Substitutions in an antibody against a MazG family protein

Our target is a MazG nucleotide pyrophosphohydrolase family protein from Rhizobiaceae, with this sequence: MSTISLRDLAAPECEALLEKLALTLERNADWAATEGDDELEALMRVVGSGILSVAHDLAAADIFLVEDVAARAVSLITTFHVKYPHYPIGPNLH

Our starting binder is an antibody Fv, made of a VH and a VL chain: VH: QITLKESGPTLVKPTQTLTLTCTVSGFSVSDRFVHWIRQPPGKALEWLGVIFNTGLASYNAAFMSRLTITKDNSKNQVVLTMNNMDPVDTATYYCARLVGPGSEAYYWGQGTLVTVSS VL: DIQMTQSPSSLSASVGDRVTITCKASQDINAFLAWYQQKPGKAPKLLIYDASNRDTGVPDRFSGSGYGTDFTFTISSLQPEDIATYFCQQYDDVPFTFGQGTKLEIK

The predicted pose of the binder on its target:
Amino acid sequence: MSTISLRDLAAPECEALLEKLALTLERNADWAATEGDDELEALMRVVGSGILSVAHDLAAADIFLVEDVAARAVSLITTFHVKYPHYPIGPNLH
Amino acid sequence: QITLKESGPTLVKPTQTLTLTCTVSGFSVSDRFVHWIRQPPGKALEWLGVIFNTGLASYNAAFMSRLTITKDNSKNQVVLTMNNMDPVDTATYYCARLVGPGSEAYYWGQGTLVTVSS
Amino acid sequence: DIQMTQSPSSLSASVGDRVTITCKASQDINAFLAWYQQKPGKAPKLLIYDASNRDTGVPDRFSGSGYGTDFTFTISSLQPEDIATYFCQQYDDVPFTFGQGTKLEIK
Repeated sequence: MSTISLRDLAAPECEALLEKLALTLERNADWAATEGDDELEALMRVVGSGILSVAHDLAAADIFLVEDVAARAVSLITTFHVKYPHYPIGPNLH
Repeated sequence: QITLKESGPTLVKPTQTLTLTCTVSGFSVSDRFVHWIRQPPGKALEWLGVIFNTGLASYNAAFMSRLTITKDNSKNQVVLTMNNMDPVDTATYYCARLVGPGSEAYYWGQGTLVTVSS
Repeated sequence: DIQMTQSPSSLSASVGDRVTITCKASQDINAFLAWYQQKPGKAPKLLIYDASNRDTGVPDRFSGSGYGTDFTFTISSLQPEDIATYFCQQYDDVPFTFGQGTKLEIK
């Protein structure tokens, strides 16, 4: 495993990563809405808002909180991908 | 019905600050993201930045030194502020939703032309 | 930043012709690509999202295909009302970036 921990990133790089996770969650939540998957949609939007709140005040944030919200975002993105493996190309859209 | 409408001055002198307001109806800016995009006459569109539902903003690095995006949730408005305007900043400015599948997630304002000239 | 290289920059075709426009991304964007139609003085109108999905109400003569870096937009039988500028947009990563556009004219 060669991933850089969030604590090793400069603050601007960490903020950019959190914002990218939030944009990914929002895009996936919009897709979940089209599938009628209200529970997954709601979870991704809530976690996305949580990660954005941490990103907004990153200098004052506890590193454990930052890593916890990032881990929750990654977990939901993984769950979404497993459930909708053909997104962005839907199963029957070619 | 979702609409976004840009308003503000149409003429700005070089070095002045541009302030544009995007008035949103049909969704709450406390729930969704709003993007700003511009199009210089005859040129490609340029993404300027996004304001997230939480009030955090993220900017295109090319503009971030002079660009601020804020919002007022109670008025359902998003505000773009761009300092030190130059004639090359002459463009039509749009606010938009740009994330998600199809017409429920893609809405553009009609745009407002801003001319930067002495 | 992800560069979108669109070709051709302009195109002249007859009513009934098949029209093909391409976009190439500088890196893999999966299928996170939209195609827009823009008429003078108007905001862009979405035609295709996620590379191949027509937006609601878009005629079936408009289609898109591609994955990864190479994308194609096709009008199967050009109509007079299709005179416009067409461009692609990637939304895989910020900053979102746009093709330079293809100005389509009837000859």

The site is mostly helical. VH sets two phenylalanines against the target's Leu23 and Leu52, a hydrophobic patch bordered by polar residues such as Glu19, Ser49 and His56. VL meets the target's Lys20 and Arg27, along with a loop carrying Tyr87, Pro88 and Ile89.

Residues are numbered sequentially along each chain, without an antibody numbering scheme. Every structure and outcome here is a computational prediction, and nothing has been measured. Each candidate is built on the best design so far, which we call the baseline, and is compared with it.

We begin with VH proline 101 to glycine, in CDR-H3, where the proline rests against the target's Asp30, Trp31 and Thr34. For this substitution, predicted binding is higher. Glycine only grazes those residues and the nearby Arg27 and Tyr87, so added contact does not explain the gain. Perhaps a more flexible backbone lets the loop settle more comfortably. VH Gly101 joins the baseline.

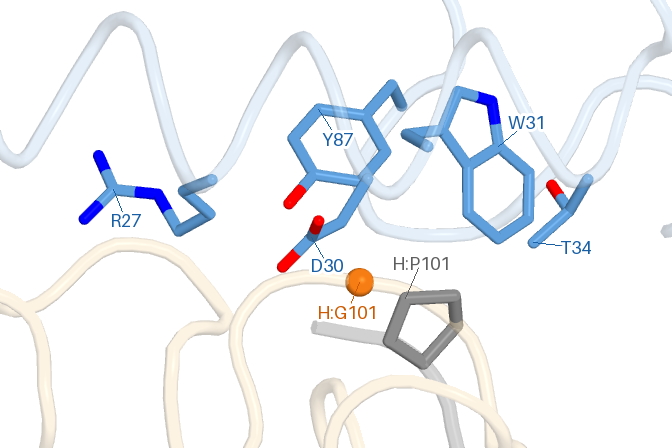
VH proline 101 to glycine, with the old residue in gray, the new one in orange, and target Arg27, Asp30, Trp31, Thr34 and Tyr87 in blue. Throughout, dashed lines are the polar contacts of just the one model drawn; the text follows the consensus of the predictions, so the two can differ.

Next is VH tyrosine 106 to phenylalanine, at a CDR-H3 position with no lasting contact with the target. When this substitution is applied, binding is expected to stay about the same. Phenylalanine makes no lasting contact either, so the missing hydroxyl probably matters little. We keep the tyrosine.

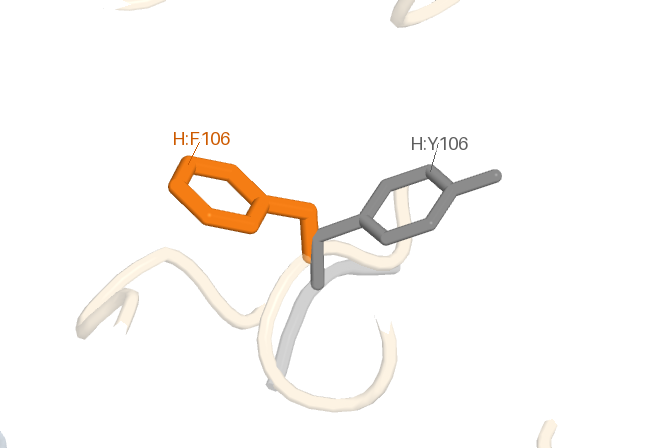
VH tyrosine 106 to phenylalanine, with no target residue near enough to show.

In CDR-H2 we evaluate VH leucine 56 to serine. The leucine lies against the target's Glu19, Ala55 and His56. The resulting candidate is predicted to bind about as tightly as the baseline. Serine retains only the contact with target His56, which suggests that leucine's hydrophobic bulk earns little on this rather polar surface. The baseline stands.

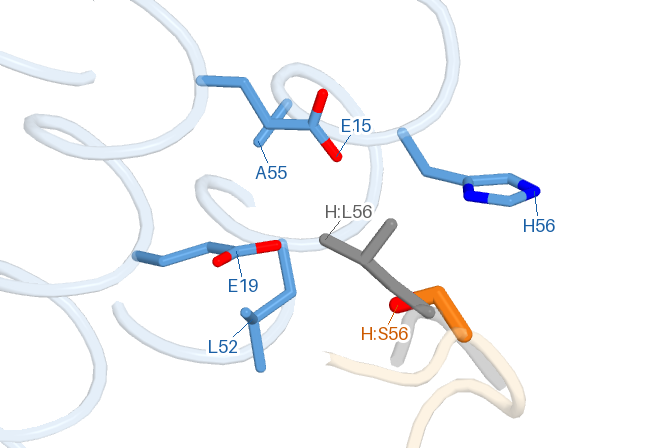
VH leucine 56 to serine, beside target Glu19, Ala55 and His56.

Now take VL aspartate 92 to tryptophan, in CDR-L3, where the aspartate just brushes target Arg27. This candidate's modelled binding is weaker than the baseline's. Tryptophan reaches the target's Gly90 and Pro91, and VL Phe32 gains contact with the same loop. But VL Asp50 leaves target Pro88, and VL Tyr91 loses its backbone hydrogen bond to target Arg27. The large ring may win its contacts by displacing better ones, and we leave it behind.

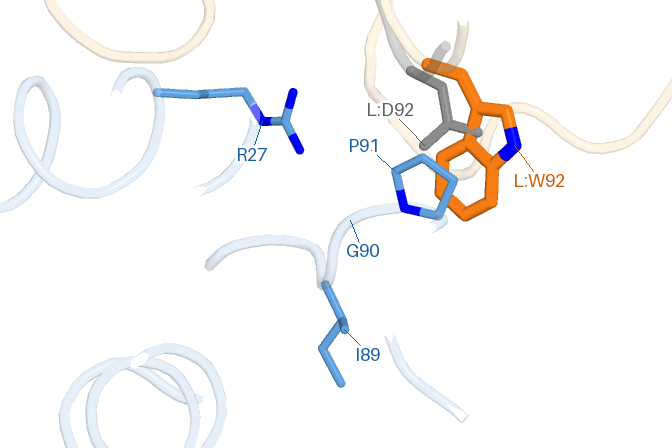
VL aspartate 92 to tryptophan, with target Arg27, Ile89, Gly90 and Pro91.

We return to CDR-H2 for VH leucine 56 to histidine, again replacing the side chain that touches target Glu19, Ala55 and His56. From what the model says, this likely enhances binding. Histidine preserves those contacts and adds hydrogen bonds to target Glu19 and His56. Elsewhere, VL Asp92 forms a salt bridge with target Lys20, although that bridge also appears with VH Phe106, to no clear benefit. The likelier explanation is a ring that fills leucine's space while offering polar partners to polar neighbours. VH His56 is carried forward.

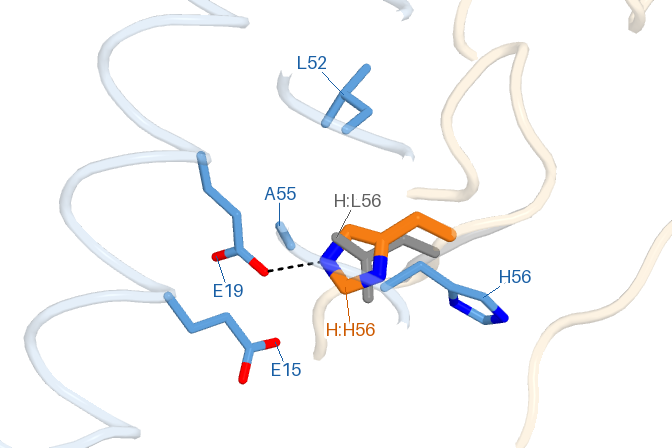
VH leucine 56 to histidine, among target Glu15, Glu19, Ala55 and His56.

Consider VH glutamate 104 to serine, in CDR-H3. The glutamate has no stable partner on the target. After this substitution, the binder is predicted to hold on about as tightly as the baseline does. Serine finds no partner either, and a contact between VH Ala105 and target Asp30 disappears at no evident cost. The charge here seems unimportant, and the baseline is unchanged.

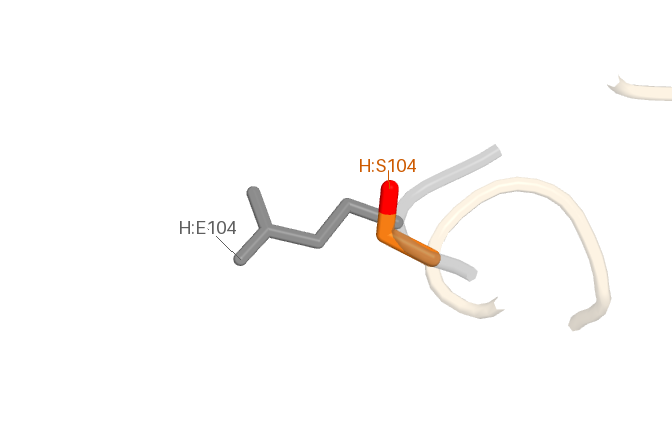
VH glutamate 104 to serine, with no target residue within drawing range.

In CDR-L2 we have VL serine 52 to leucine, where the serine does not consistently reach the target. For this candidate, computed binding is roughly steady. Leucine does reach the target's Ile89 and Leu93, but hydrophobic contact at this edge of the site apparently adds little. We stay with serine.

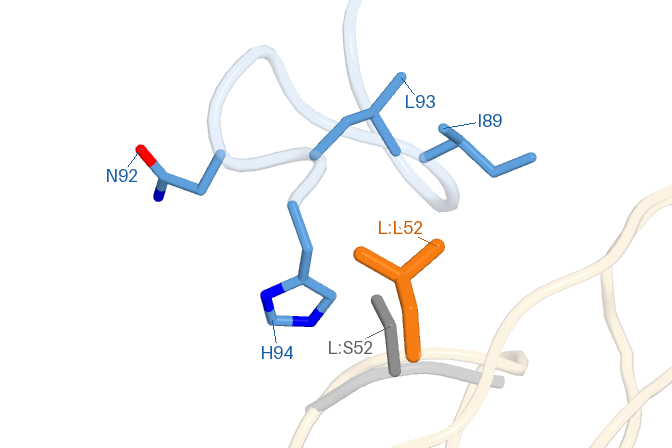
VL serine 52 to leucine, near target Ile89, Asn92, Leu93 and His94.

The next candidate combines VH asparagine 53 to phenylalanine with VL aspartate 50 to tryptophan. The asparagine hydrogen bonds to target Ser49, and the aspartate sits against target Tyr87 and Pro88. When both are applied, binding is expected to weaken sharply. The phenylalanine touches target Ser49 and Leu52 without the hydrogen bond, while the tryptophan spreads across target Trp31, His86, Tyr87 and Pro88. Among other losses, VH His56 gives up its hydrogen bond to target His56. Two bulky rings may disturb the polar fit, though we cannot divide the blame between them. Neither is kept.

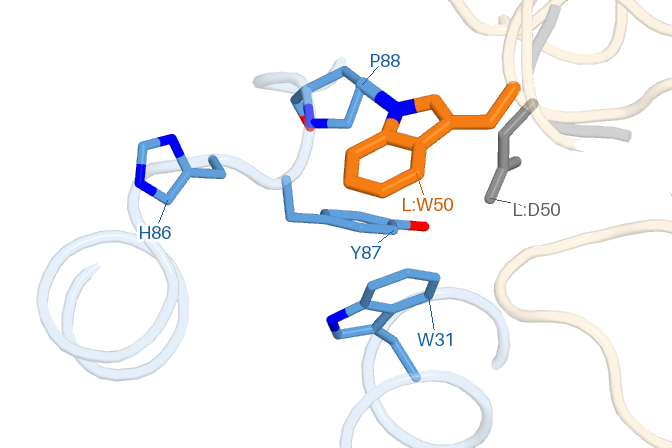
VL aspartate 50 to tryptophan, with target Trp31, His86, Tyr87 and Pro88.

In CDR-H1 we evaluate VH phenylalanine 33 to aspartate. The ring lies on the target's Leu23, Glu26 and Leu52. The result is predicted to be a looser binder than the baseline. Aspartate makes no lasting contact, and new bonds from VH Arg32 and Gly101 to target Asp30 do not make up the difference. A short acid is presumably a poor match for two leucines and a glutamate. The phenylalanine stays.

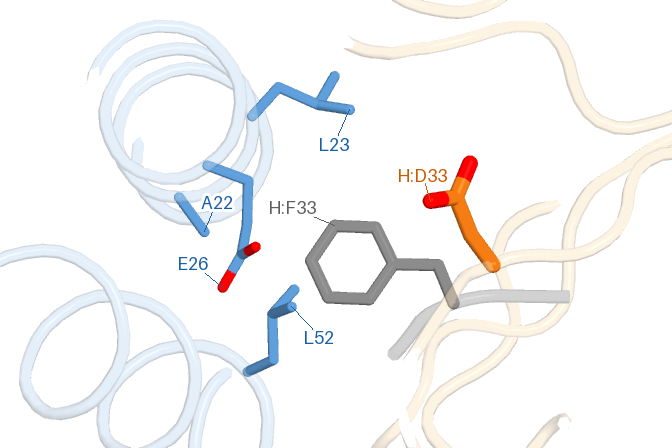
VH phenylalanine 33 to aspartate, facing target Ala22, Leu23, Glu26 and Leu52.

Now comes VH histidine 56 to glutamate. The histidine hydrogen bonds to target Glu19 and His56 and touches target Ala55. This candidate's predicted binding is weaker than the baseline's. Glutamate still bonds to target His56 but loses the other two partners, plausibly because target Glu19 repels it. So leucine and serine fare alike here, while histidine does better than either and better than the acid. We retain it.

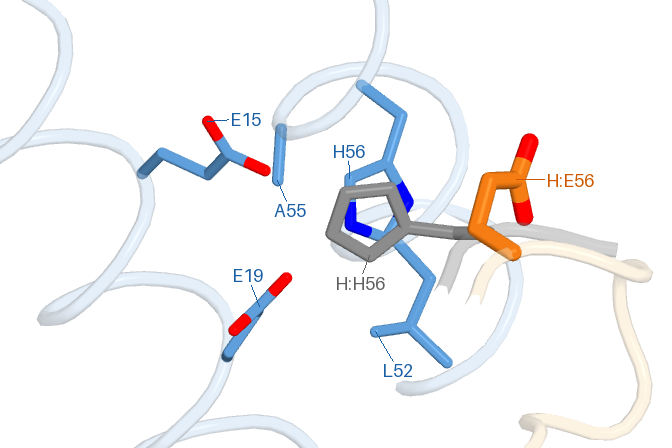
VH histidine 56 to glutamate, beside target Glu15, Glu19, Ala55 and His56.

Back in CDR-H3 is VH glycine 102 to alanine, where the glycine skims target Trp31 and Thr34. According to the model, this likely has little effect on binding. Alanine only skims target Asp30 and Thr34, so its methyl group seems to be tolerated without finding a pocket. The baseline keeps glycine.

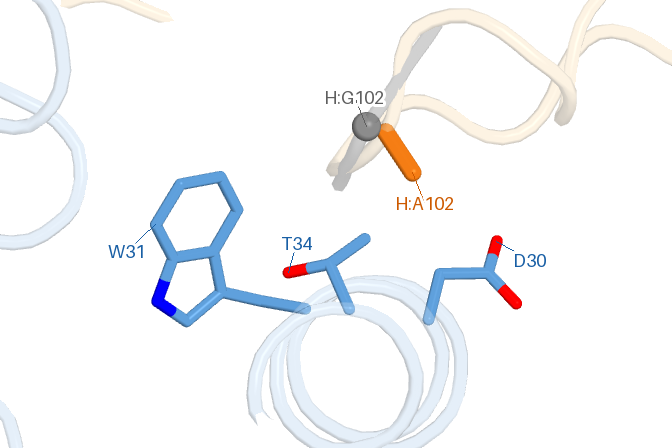
VH glycine 102 to alanine, near target Asp30, Trp31 and Thr34.

Take VH asparagine 53 to serine, which shortens the side chain that hydrogen bonds to target Ser49. After this substitution, the binder is expected to hold on more loosely than the baseline does. Serine makes only glancing contact with target Ser49 and Leu52, and the bond is gone. Being polar is apparently not enough without the reach. The same bond is lost with phenylalanine here, which may account for part of that earlier result. Asparagine remains.

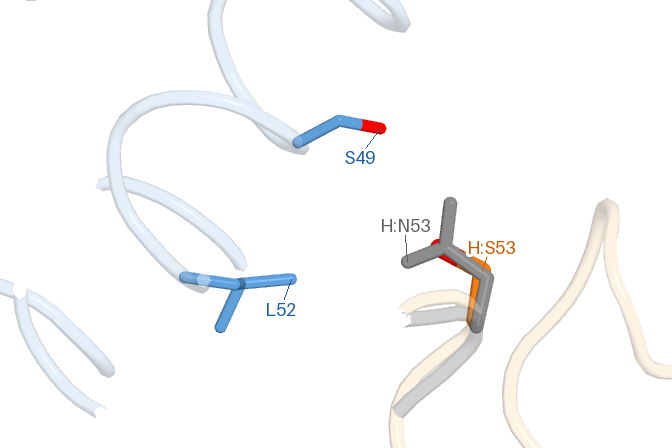
VH asparagine 53 to serine, with target Ser49 and Leu52.

Next is VH arginine 32 to tyrosine, in CDR-H1. The arginine lies against target Arg45, bringing two positive charges close together. For this substitution, predicted binding is much lower. Tyrosine has no stable contact with the target, but the contacts do not explain so large a loss. The arginine might contribute a longer-range attraction to nearby target acids such as Glu26, though that is conjecture. We keep it.

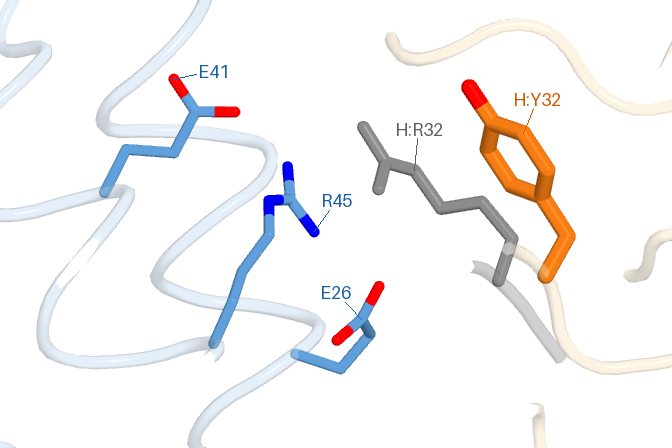
VH arginine 32 to tyrosine, with target Glu26, Glu41 and Arg45.

We revisit CDR-H3 with VH glycine 101 to serine. In the current baseline, the glycine's backbone hydrogen bonds to the backbone of target Trp31. When serine goes in, modelled binding should persist largely unchanged. Serine touches target Trp31 and hydrogen bonds to target Tyr87, seemingly an even trade. Both small residues may offer a freedom that proline lacks. Glycine stays in the baseline.

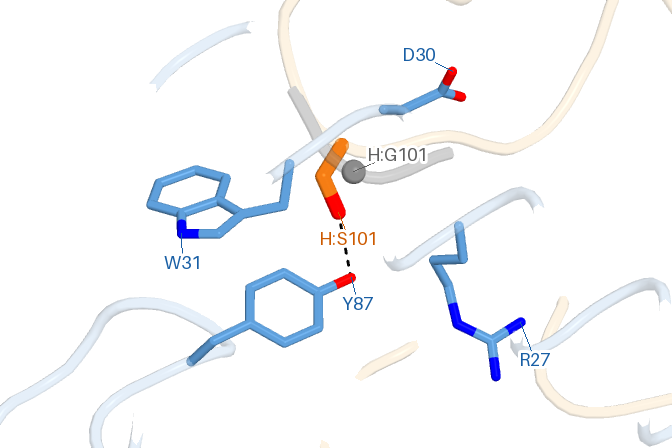
VH glycine 101 to serine, among target Arg27, Asp30, Trp31 and Tyr87.

Now we evaluate VH threonine 54 to asparagine together with VL tyrosine 49 to arginine. The threonine, in CDR-H2, rests on target Ser49 and Leu52, while the framework tyrosine grazes target Trp31. The resulting candidate is a looser predicted binder than the baseline. The asparagine trades threonine's contacts for a hydrogen bond to target His56, and the arginine still only grazes Trp31. VH Arg97 gains a salt bridge to target Asp30, but VH His56 loses hold of target Glu19 and Ala55. A disturbed CDR-H2 is a plausible cause, although neither substitution is tested alone. Both are dropped.

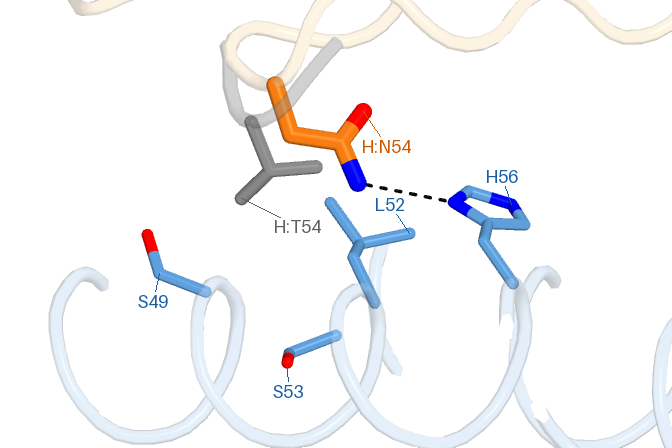
VH threonine 54 to asparagine, beside target Ser49, Leu52, Ser53 and His56.

In CDR-L3, we pair VL tyrosine 91 to aspartate with VL valine 94 to leucine. The tyrosine lies against target Arg27 and makes a backbone hydrogen bond to it, and the valine touches target Leu23. This candidate's computed binding is stronger than the baseline's. Aspartate keeps the backbone bond and adds a salt bridge to Arg27, while leucine maintains the contact with Leu23. A few contacts lapse elsewhere, including the direct one between VH Arg32 and target Arg45. Charge pairing, fuller hydrophobic cover or both could be responsible, and both substitutions are carried forward.

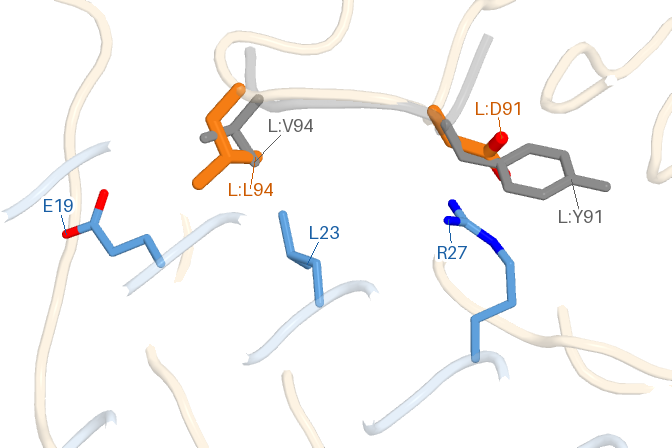
VL tyrosine 91 to aspartate and valine 94 to leucine, with target Glu19, Leu23 and Arg27.

That gives us the best design overall, carrying VH Gly101 and His56 with VL Asp91 and Leu94. It is predicted to bind far better than the starting antibody, and its interface is modelled with confidence. Here is its sequence: VH: QITLKESGPTLVKPTQTLTLTCTVSGFSVSDRFVHWIRQPPGKALEWLGVIFNTGHASYNAAFMSRLTITKDNSKNQVVLTMNNMDPVDTATYYCARLVGGGSEAYYWGQGTLVTVSS VL: DIQMTQSPSSLSASVGDRVTITCKASQDINAFLAWYQQKPGKAPKLLIYDASNRDTGVPDRFSGSGYGTDFTFTISSLQPEDIATYFCQQDDDLPFTFGQGTKLEIK

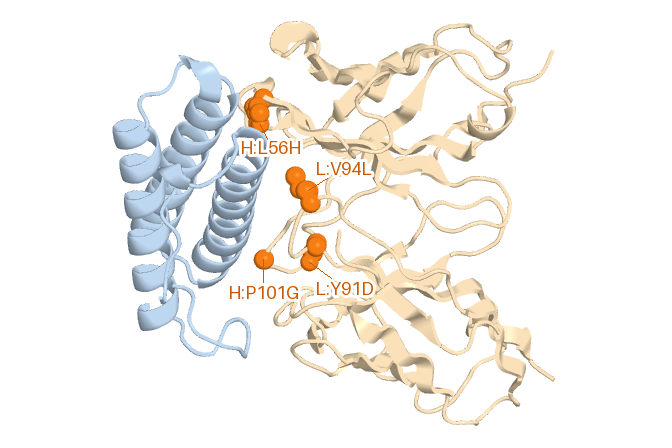
The whole final complex, with the target in pale blue, the binder in pale orange, and side chains that differ from the start as orange spheres.

So what does this target want from a binder? The predictions favor hydrophobic cover over its Leu23 and Leu52, supplied here by VH Phe33, Phe52 and Thr54 and by VL Leu94 and Phe96. Around that patch they favor well-matched polar groups: asparagine at VH 53 to reach target Ser49, and histidine at VH 56, which in the final design hydrogen bonds to target Glu15, Glu19 and His56. They also favor a small residue at VH 101 and, for unclear reasons, arginine over tyrosine at VH 32. Acids at VL 91 and 92 pair with target Arg27 and Lys20, though the first is tested only alongside VL Leu94.

The predictions argue against acids at VH 33 or 56, against giving up the hydrogen bond to target Ser49, and against large rings that gain surface at the expense of existing polar bonds. Extra contact along the target's loop brings no predicted gain in these candidates, so the better prospects appear to lie in matching the chemistry of its helices.